# Side-chain requirements of a minibinder against a CheW-like domain

The surface covered by the binder is a patch of largely nonpolar β-strand and the loops around it, on a CheW-like domain-containing protein from an unclassified Alkalinema. The binder, a helical protein of 77 residues, meets this patch mainly with its first two helices. Every structure and effect described here comes from computational prediction, not from measurement.

Target sequence: MNRSSLLTASITRTPITLDVGYLRVTLPHQIQAVLPMSSVQEVIAHPIHHITAIPNMPVSVLGLMNRRSQLLWLVDLANLLGIGGLELNSQTQSIVILKHNSLLVGCAVSAVEGMVQLTPDEFQAVPNHVPSSLLPYLRGCVVREENLLLILNPNAILQSPVLQL

Starting binder sequence: MTKKEKIDLAFGILKYISENNPPADKVEKVVKFIQELIRGKKPISLSKYIDPEEALKLLKEDPEKFKEAMRKLFESL

Predicted complex (target, then binder):
Amino acid sequence: MNRSSLLTASITRTPITLDVGYLRVTLPHQIQAVLPMSSVQEVIAHPIHHITAIPNMPVSVLGLMNRRSQLLWLVDLANLLGIGGLELNSQTQSIVILKHNSLLVGCAVSAVEGMVQLTPDEFQAVPNHVPSSLLPYLRGCVVREENLLLILNPNAILQSPVLQL
Amino acid sequence: MTKKEKIDLAFGILKYISENNPPADKVEKVVKFIQELIRGKKPISLSKYIDPEEALKLLKEDPEKFKEAMRKLFESL
């Protein structure tokens, strides 16, 4: 936290969290994205044959998975974003479990790369030509180490209409 | 091209991919081109099929011609 404006009116507070880490993931076609660690409950490798497909769900919804006696939806994150889809051809799948309050969702990704520290001044505004399928889930983007990273909105993912049947 | 212009073009191409759902093997080649563009490499892998400066100009000034250029690019791959 670099600075606080707490002494301006009591209703205007703009904390900057410089220590908030982001989980960097690789999506199909080597597309790079980040998720705020505050929304990540855990990262797991999950056997593909333990995913229960549910009929008549959107194609981005892979099915249900059981984690520690909880059922949660599993989504193909790149498919949800409209930028491709996973090839499910290995025995295990990398999954990022997102959490907000009582909501949980598993996000299948190509790989989990680790954590990166990002500051708000590195963020670039979303351009005018964003895919409509991506836009609801995109906070912005950043170029880091000469890679374009999509900054994703975990609450939008957790509340996605594809999960609302 | 500036960093902002590269990002603008990258998202314009992603928009085309999302709207037209081209074959995955062709998408993979085009995303590699986007990565090369962001990194500032020259020459870049698709340079004989697409000029990034011209593509950006079309994206800004004539989106329908941009879509046609992208369609031809994907057909040629």

Each candidate makes one replacement in the baseline, the best design up to that point, and is compared with it.

## The exposed positions of helix 1

The first candidate is K3E, which by the model's reckoning is a weaker binder than the baseline. K3, near the start of helix 1, rests against the target's V143. Glutamate keeps that contact and adds a hydrogen bond to the target's Q124, so the contacts alone do not explain the loss. The reversal of charge may cost more than an exposed hydrogen bond returns. Lysine stays.

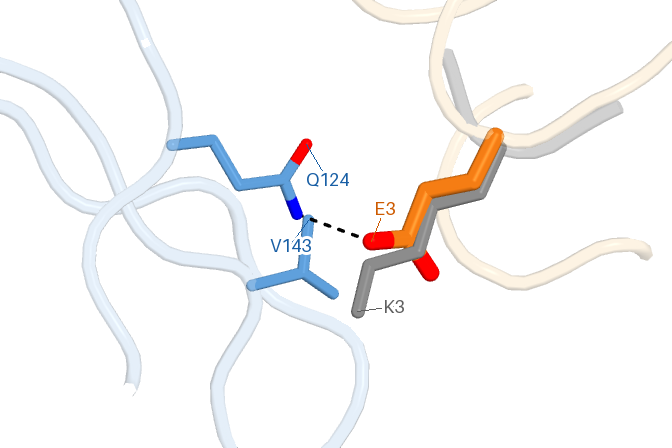
The binder's K3E replacement beside target residues Q124 and V143, with the old side chain in gray, the new one in orange and the target's residues in blue. The close-ups each come from a single predicted structure, whose polar contacts are dashed; the text counts only contacts that most of the models share.

Carrying K15L, the binder is predicted to be impaired in binding. K15, further along helix 1, lies across the target loop formed by H129, V130 and P131. Leucine still meets H129 and P131 but no longer touches V130, while the binder's D8 now leans on H129 and forms a backbone hydrogen bond to it. These gains do not compensate, perhaps because the loop suits a long, flexible, charged side chain. K15 is retained.

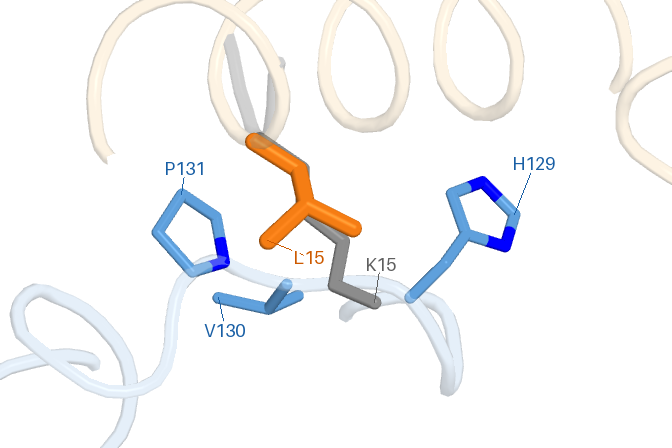
K15L on the binder, with target residues H129, V130 and P131.

## Side chains facing the target's histidines

If E28A is applied to the binder, modelled binding goes down sharply. E28, in helix 2, sits against the target's H29, and with alanine in its place no reliable arrangement of the complex emerges. A methyl group has little reach and cannot hydrogen bond, so the position may need a polar group that extends toward the histidine. The replacement is discarded.

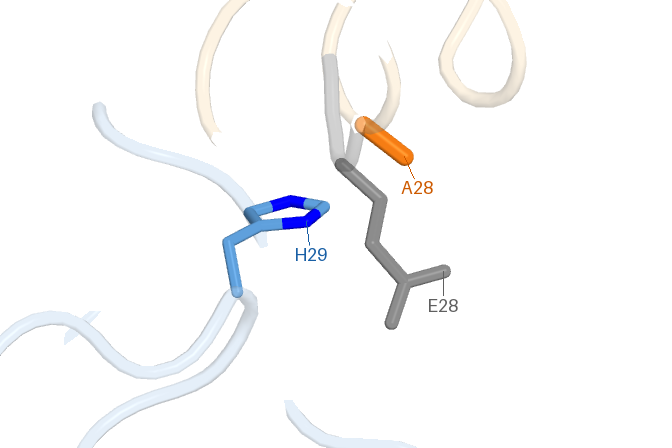
E28A on the binder, next to the target's H29.

L59W in the binder is expected to lower affinity for the target greatly. L59 belongs to helix 4 and contacts the target's H129, on the same loop that K15 covers. The tryptophan variant cannot be placed on the target with confidence, so its contacts are unknown. The indole ring may be too large for the space beside the histidine. The baseline keeps leucine.

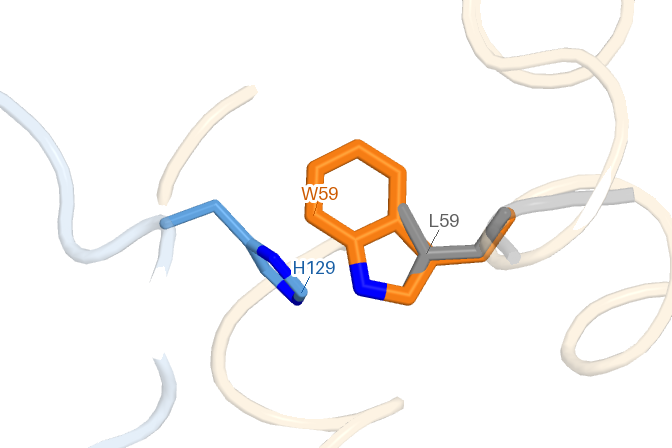
L59W on the binder, next to the target's H129.

By the model's reckoning, the L59A variant is a much weaker binder than the baseline. Here too the binding geometry is uncertain, and alanine is probably too short to take over leucine's contact with the target's H129. Since both a larger and a smaller residue fare badly, the position appears to need a medium-sized nonpolar side chain, whether to support the histidine or to pack the binder's own helices. L59 is again kept.

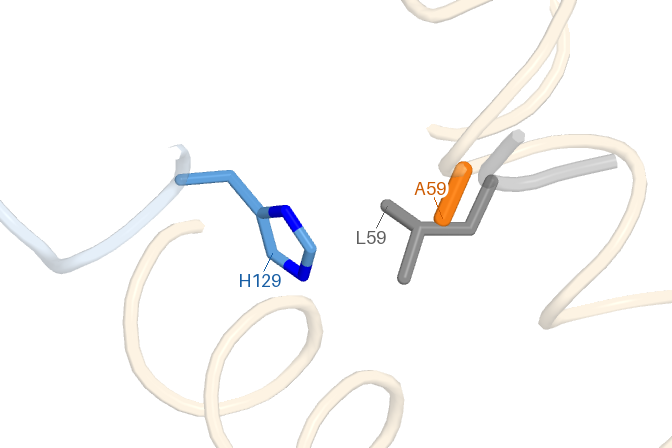
L59A on the binder, with the target's H129.

## Helix 1 and the start of helix 2

Carrying L14W, the binder is severely impaired in predicted binding. L14, in helix 1, only grazes the target's I31 and P131, which might suggest room for a larger residue. With tryptophan, however, the model finds no convincing way to seat the binder. A light contact need not mean an empty pocket, and the ring may crowd either the target or the binder's own core. It is not adopted.

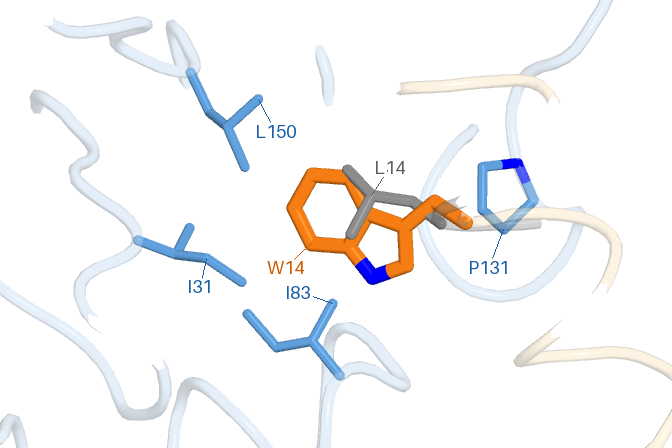
L14W on the binder, among target residues I31, I83, P131 and L150.

If A24V is applied to the binder, binding is predicted to go down. A24, in helix 2, just brushes the target's H29, and valine turns this into a full packing contact. The added contact does not account for the decline. One possibility is that valine, branched at its β-carbon, suits a helix less well than alanine does. Alanine remains.

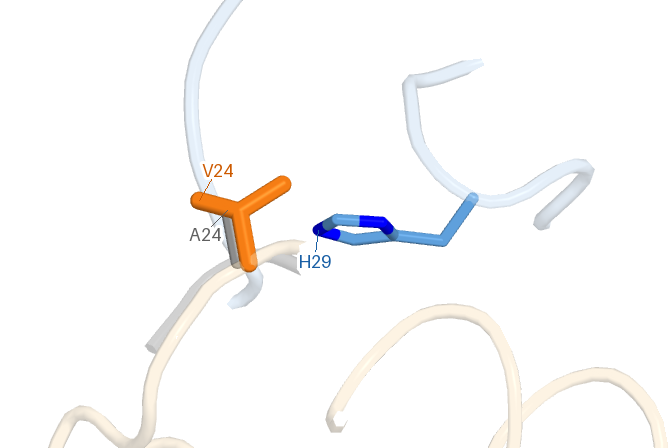
A24V on the binder, beside the target's H29.

L14M in the binder is expected to lower affinity substantially. Methionine keeps leucine's faint contact with the target's P131 and loses the one with I31, a small difference for so large an effect. Taken with the tryptophan result, this suggests that leucine's compact, branched shape matters, possibly for holding helix 1 in position. L14 is left in place.

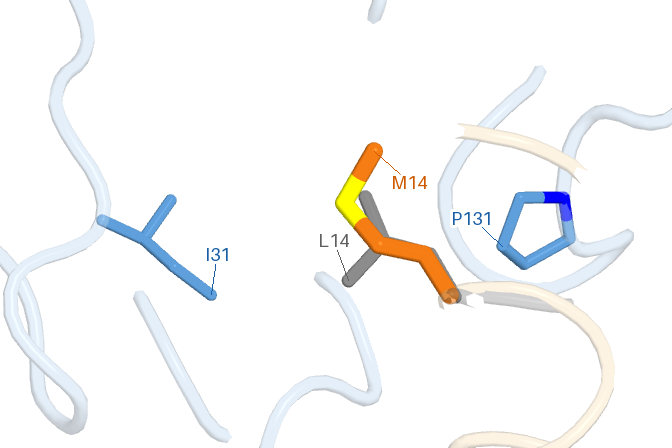
L14M on the binder, with target residues I31 and P131.

By the model's reckoning, the K15W variant binds far more weakly than the baseline. Tryptophan touches the target's H129, V130 and P131, just as lysine does, so no missing contact explains the result. Leucine and tryptophan both remove the positive charge and are bulkier near the backbone, and either property may be unwelcome on this loop. Lysine is preserved.

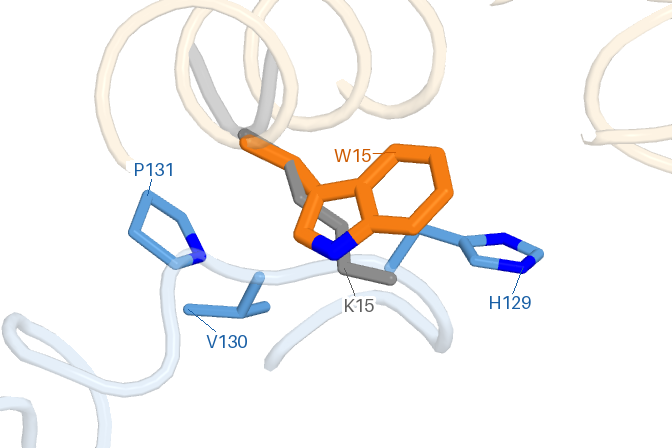
K15W on the binder, against target residues H129, V130 and P131.

Carrying F11P, the binder is predicted to be greatly impaired in binding. F11, in the middle of helix 1, sets its ring among the target's P127, L138, C141 and L150, and the proline variant has no dependable bound position. Proline both removes the ring from this nonpolar pocket and lacks the amide hydrogen that a helix needs. Either could be responsible, and this candidate cannot separate them. F11 stays.

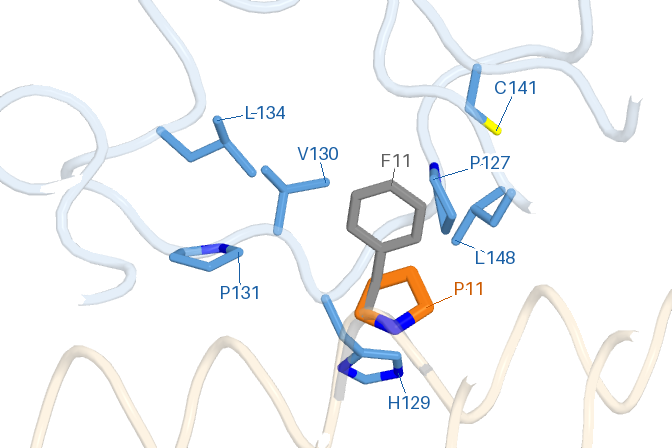
F11P, with the variant laid onto the earlier design's pose, near target residues P127, H129, V130, P131, L134, C141 and L148.

## The strand surface around the target's V143

If I38F is applied to the binder, predicted binding goes up. I38, at the end of helix 2, lies on the target's V143 and L148. Phenylalanine keeps both contacts and also reaches E146, in the loop between them. Meanwhile the binder's Q35 shifts its hydrogen bond from the backbone of the target's Q30 to that of L148. The broad ring probably covers this nonpolar surface more fully, and the new hydrogen bond may contribute as well. I38F enters the baseline.

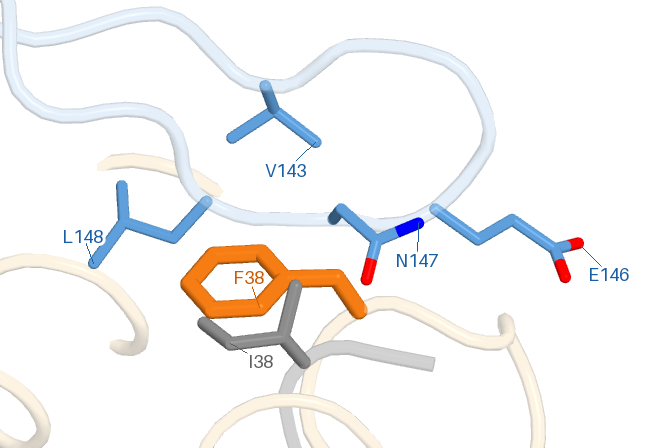
I38F on the binder, with target residues V143, E146, N147 and L148.

I7H in the binder is expected to lower affinity by a wide margin. In the starting design, I7 of helix 1 nestles against the target's Q124, P127, C141 and V143. With histidine, the placement of the binder becomes unreliable. The site is mostly nonpolar, and a flat imidazole with nitrogens that need hydrogen-bonding partners is likely a poor substitute for a branched hydrocarbon. Isoleucine is kept.

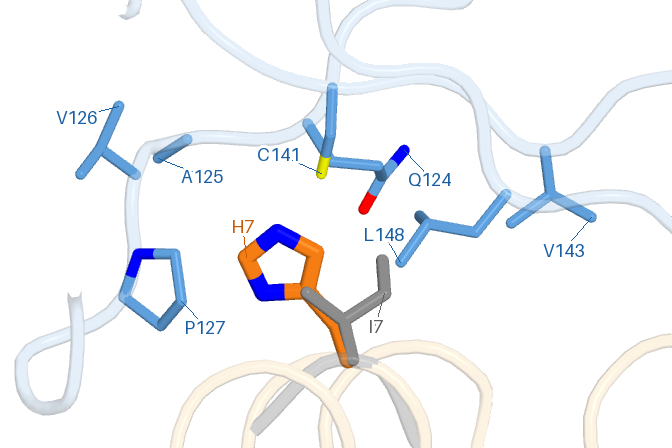
I7H, with the variant laid onto the earlier design's pose, near target residues Q124, A125, V126, P127, C141, V143 and L148.

By the model's reckoning, the F38Q variant is a far weaker binder than the baseline. Glutamine still touches the target's V143 and L148 but loses E146. Isoleucine did not pack against E146 either, so the size of the drop may owe more to placing a polar amide on nonpolar side chains. The residues tried here point to a preference for a large hydrophobic group, and F38 is retained.

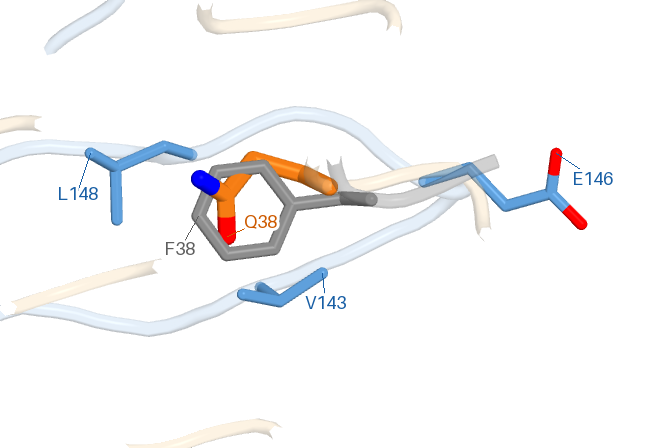
F38Q on the binder, with target residues V143, E146 and L148.

## Loops on either side of the interface

Carrying E28N, the binder is improved in predicted binding. In the current baseline, E28 makes only glancing contact with the target's H29, whereas asparagine forms a hydrogen bond to it. The shorter, neutral amide seems to present its polar group at a better distance from the ring. This reading also fits the alanine result, where the polar group is absent altogether. E28N is carried forward.

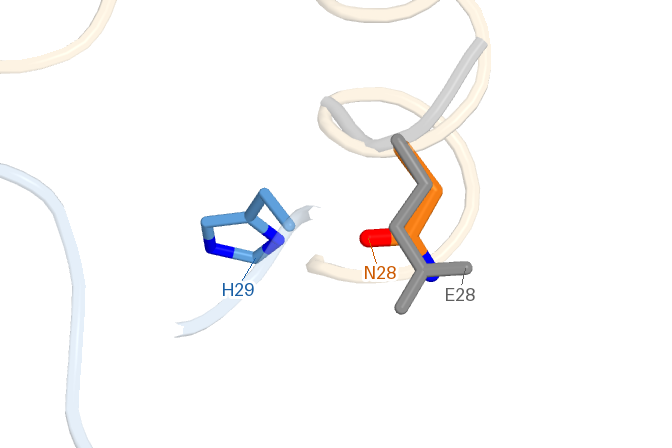
E28N on the binder, beside the target's H29.

If I44S is applied to the binder, binding is computed to go up. Position 44 lies in a binder loop, and neither isoleucine nor serine makes a persistent contact with the target, so the contacts offer no explanation. A small polar residue may suit the loop better and help the interface indirectly. I44S joins the baseline.

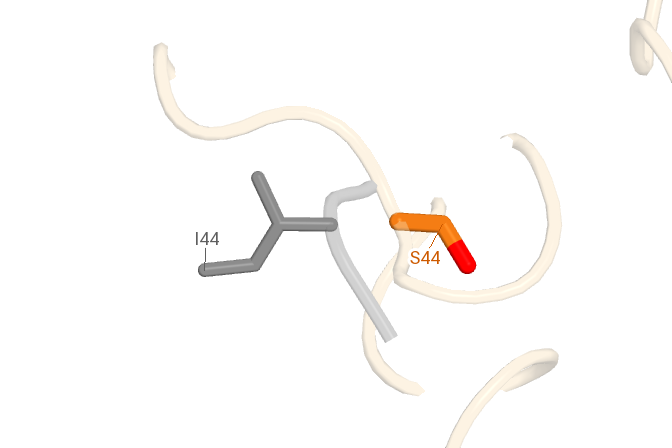
I44S, with the old binder laid onto the new pose and no target residue close enough to be drawn.

G12Y in the binder is expected to lower affinity for the target steeply. At G12, the backbone of helix 1 forms a hydrogen bond with the backbone of the target's H129. Tyrosine replaces this bond with packing against the histidine, and the binder's D8 gains both packing and a backbone hydrogen bond there. However, the binder's K15 loses the target's V130, and its L59 loses H129. The absence of a side chain probably lets the helix and loop approach closely, and tyrosine appears to disturb that fit. Glycine stays.

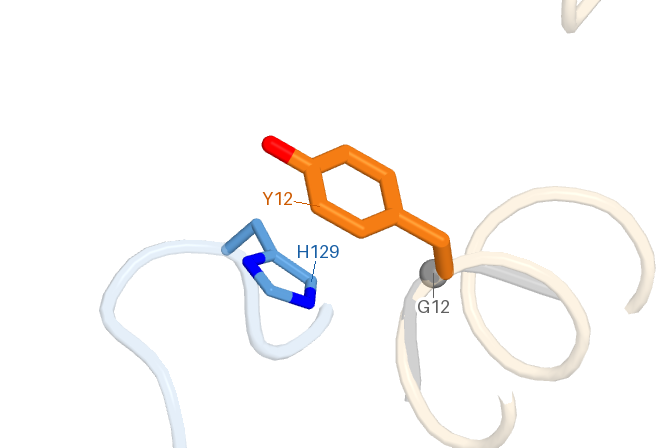
G12Y on the binder, next to the target's H129.

## The interface as a whole

The best design combines I38F, E28N and I44S. It is predicted to bind far better than the starting design, and its interface is modelled with confidence.

Final binder sequence: MTKKEKIDLAFGILKYISENNPPADKVNKVVKFIQELFRGKKPSSLSKYIDPEEALKLLKEDPEKFKEAMRKLFESL

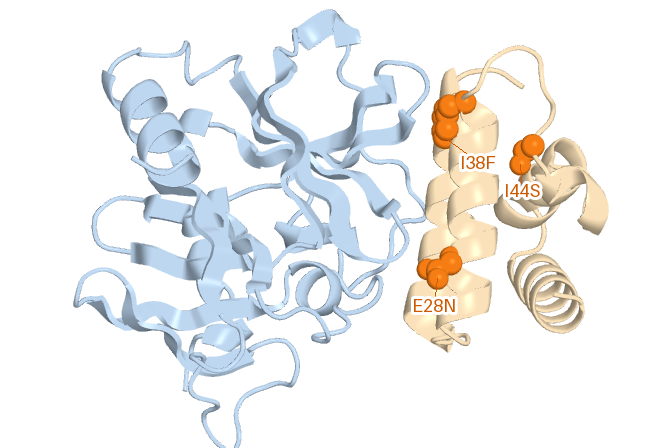
The whole final complex, with the target in pale blue, the binder in pale orange and the side chains that differ from the start as orange spheres.

The predictions favor a nonpolar center built from the binder's I7, F11 and F38. I7 lies against the target's P127, C141 and V143, F11 sits among P127, V130, L134, L138, C141 and L150, and F38 covers V143, E146 and L148. They favor a branched hydrocarbon at position 7 and aromatic rings at 11 and 38, and they weigh against polar residues at 7 or 38 and proline at 11.

Along the target loop from H129 to P131, the predicted preference is for the binder to keep glycine at 12 for its backbone hydrogen bond, leucine at 14 and 59, and lysine at 15. Large aromatic residues are disfavored at all of these positions, as are methionine at 14, leucine at 15 and alanine at 59. Facing the target's H29, the predictions favor a short hydrogen-bonding amide at binder position 28 and alanine over valine at 24. The binder's S18 and Q35 supply further hydrogen bonds, although neither is varied here.

Elsewhere in the binder, the predictions prefer lysine to glutamate at 3 and serine to isoleucine at 44. They give no support to adding contacts for their own sake, since several replacements gain a contact and still lower the expected affinity.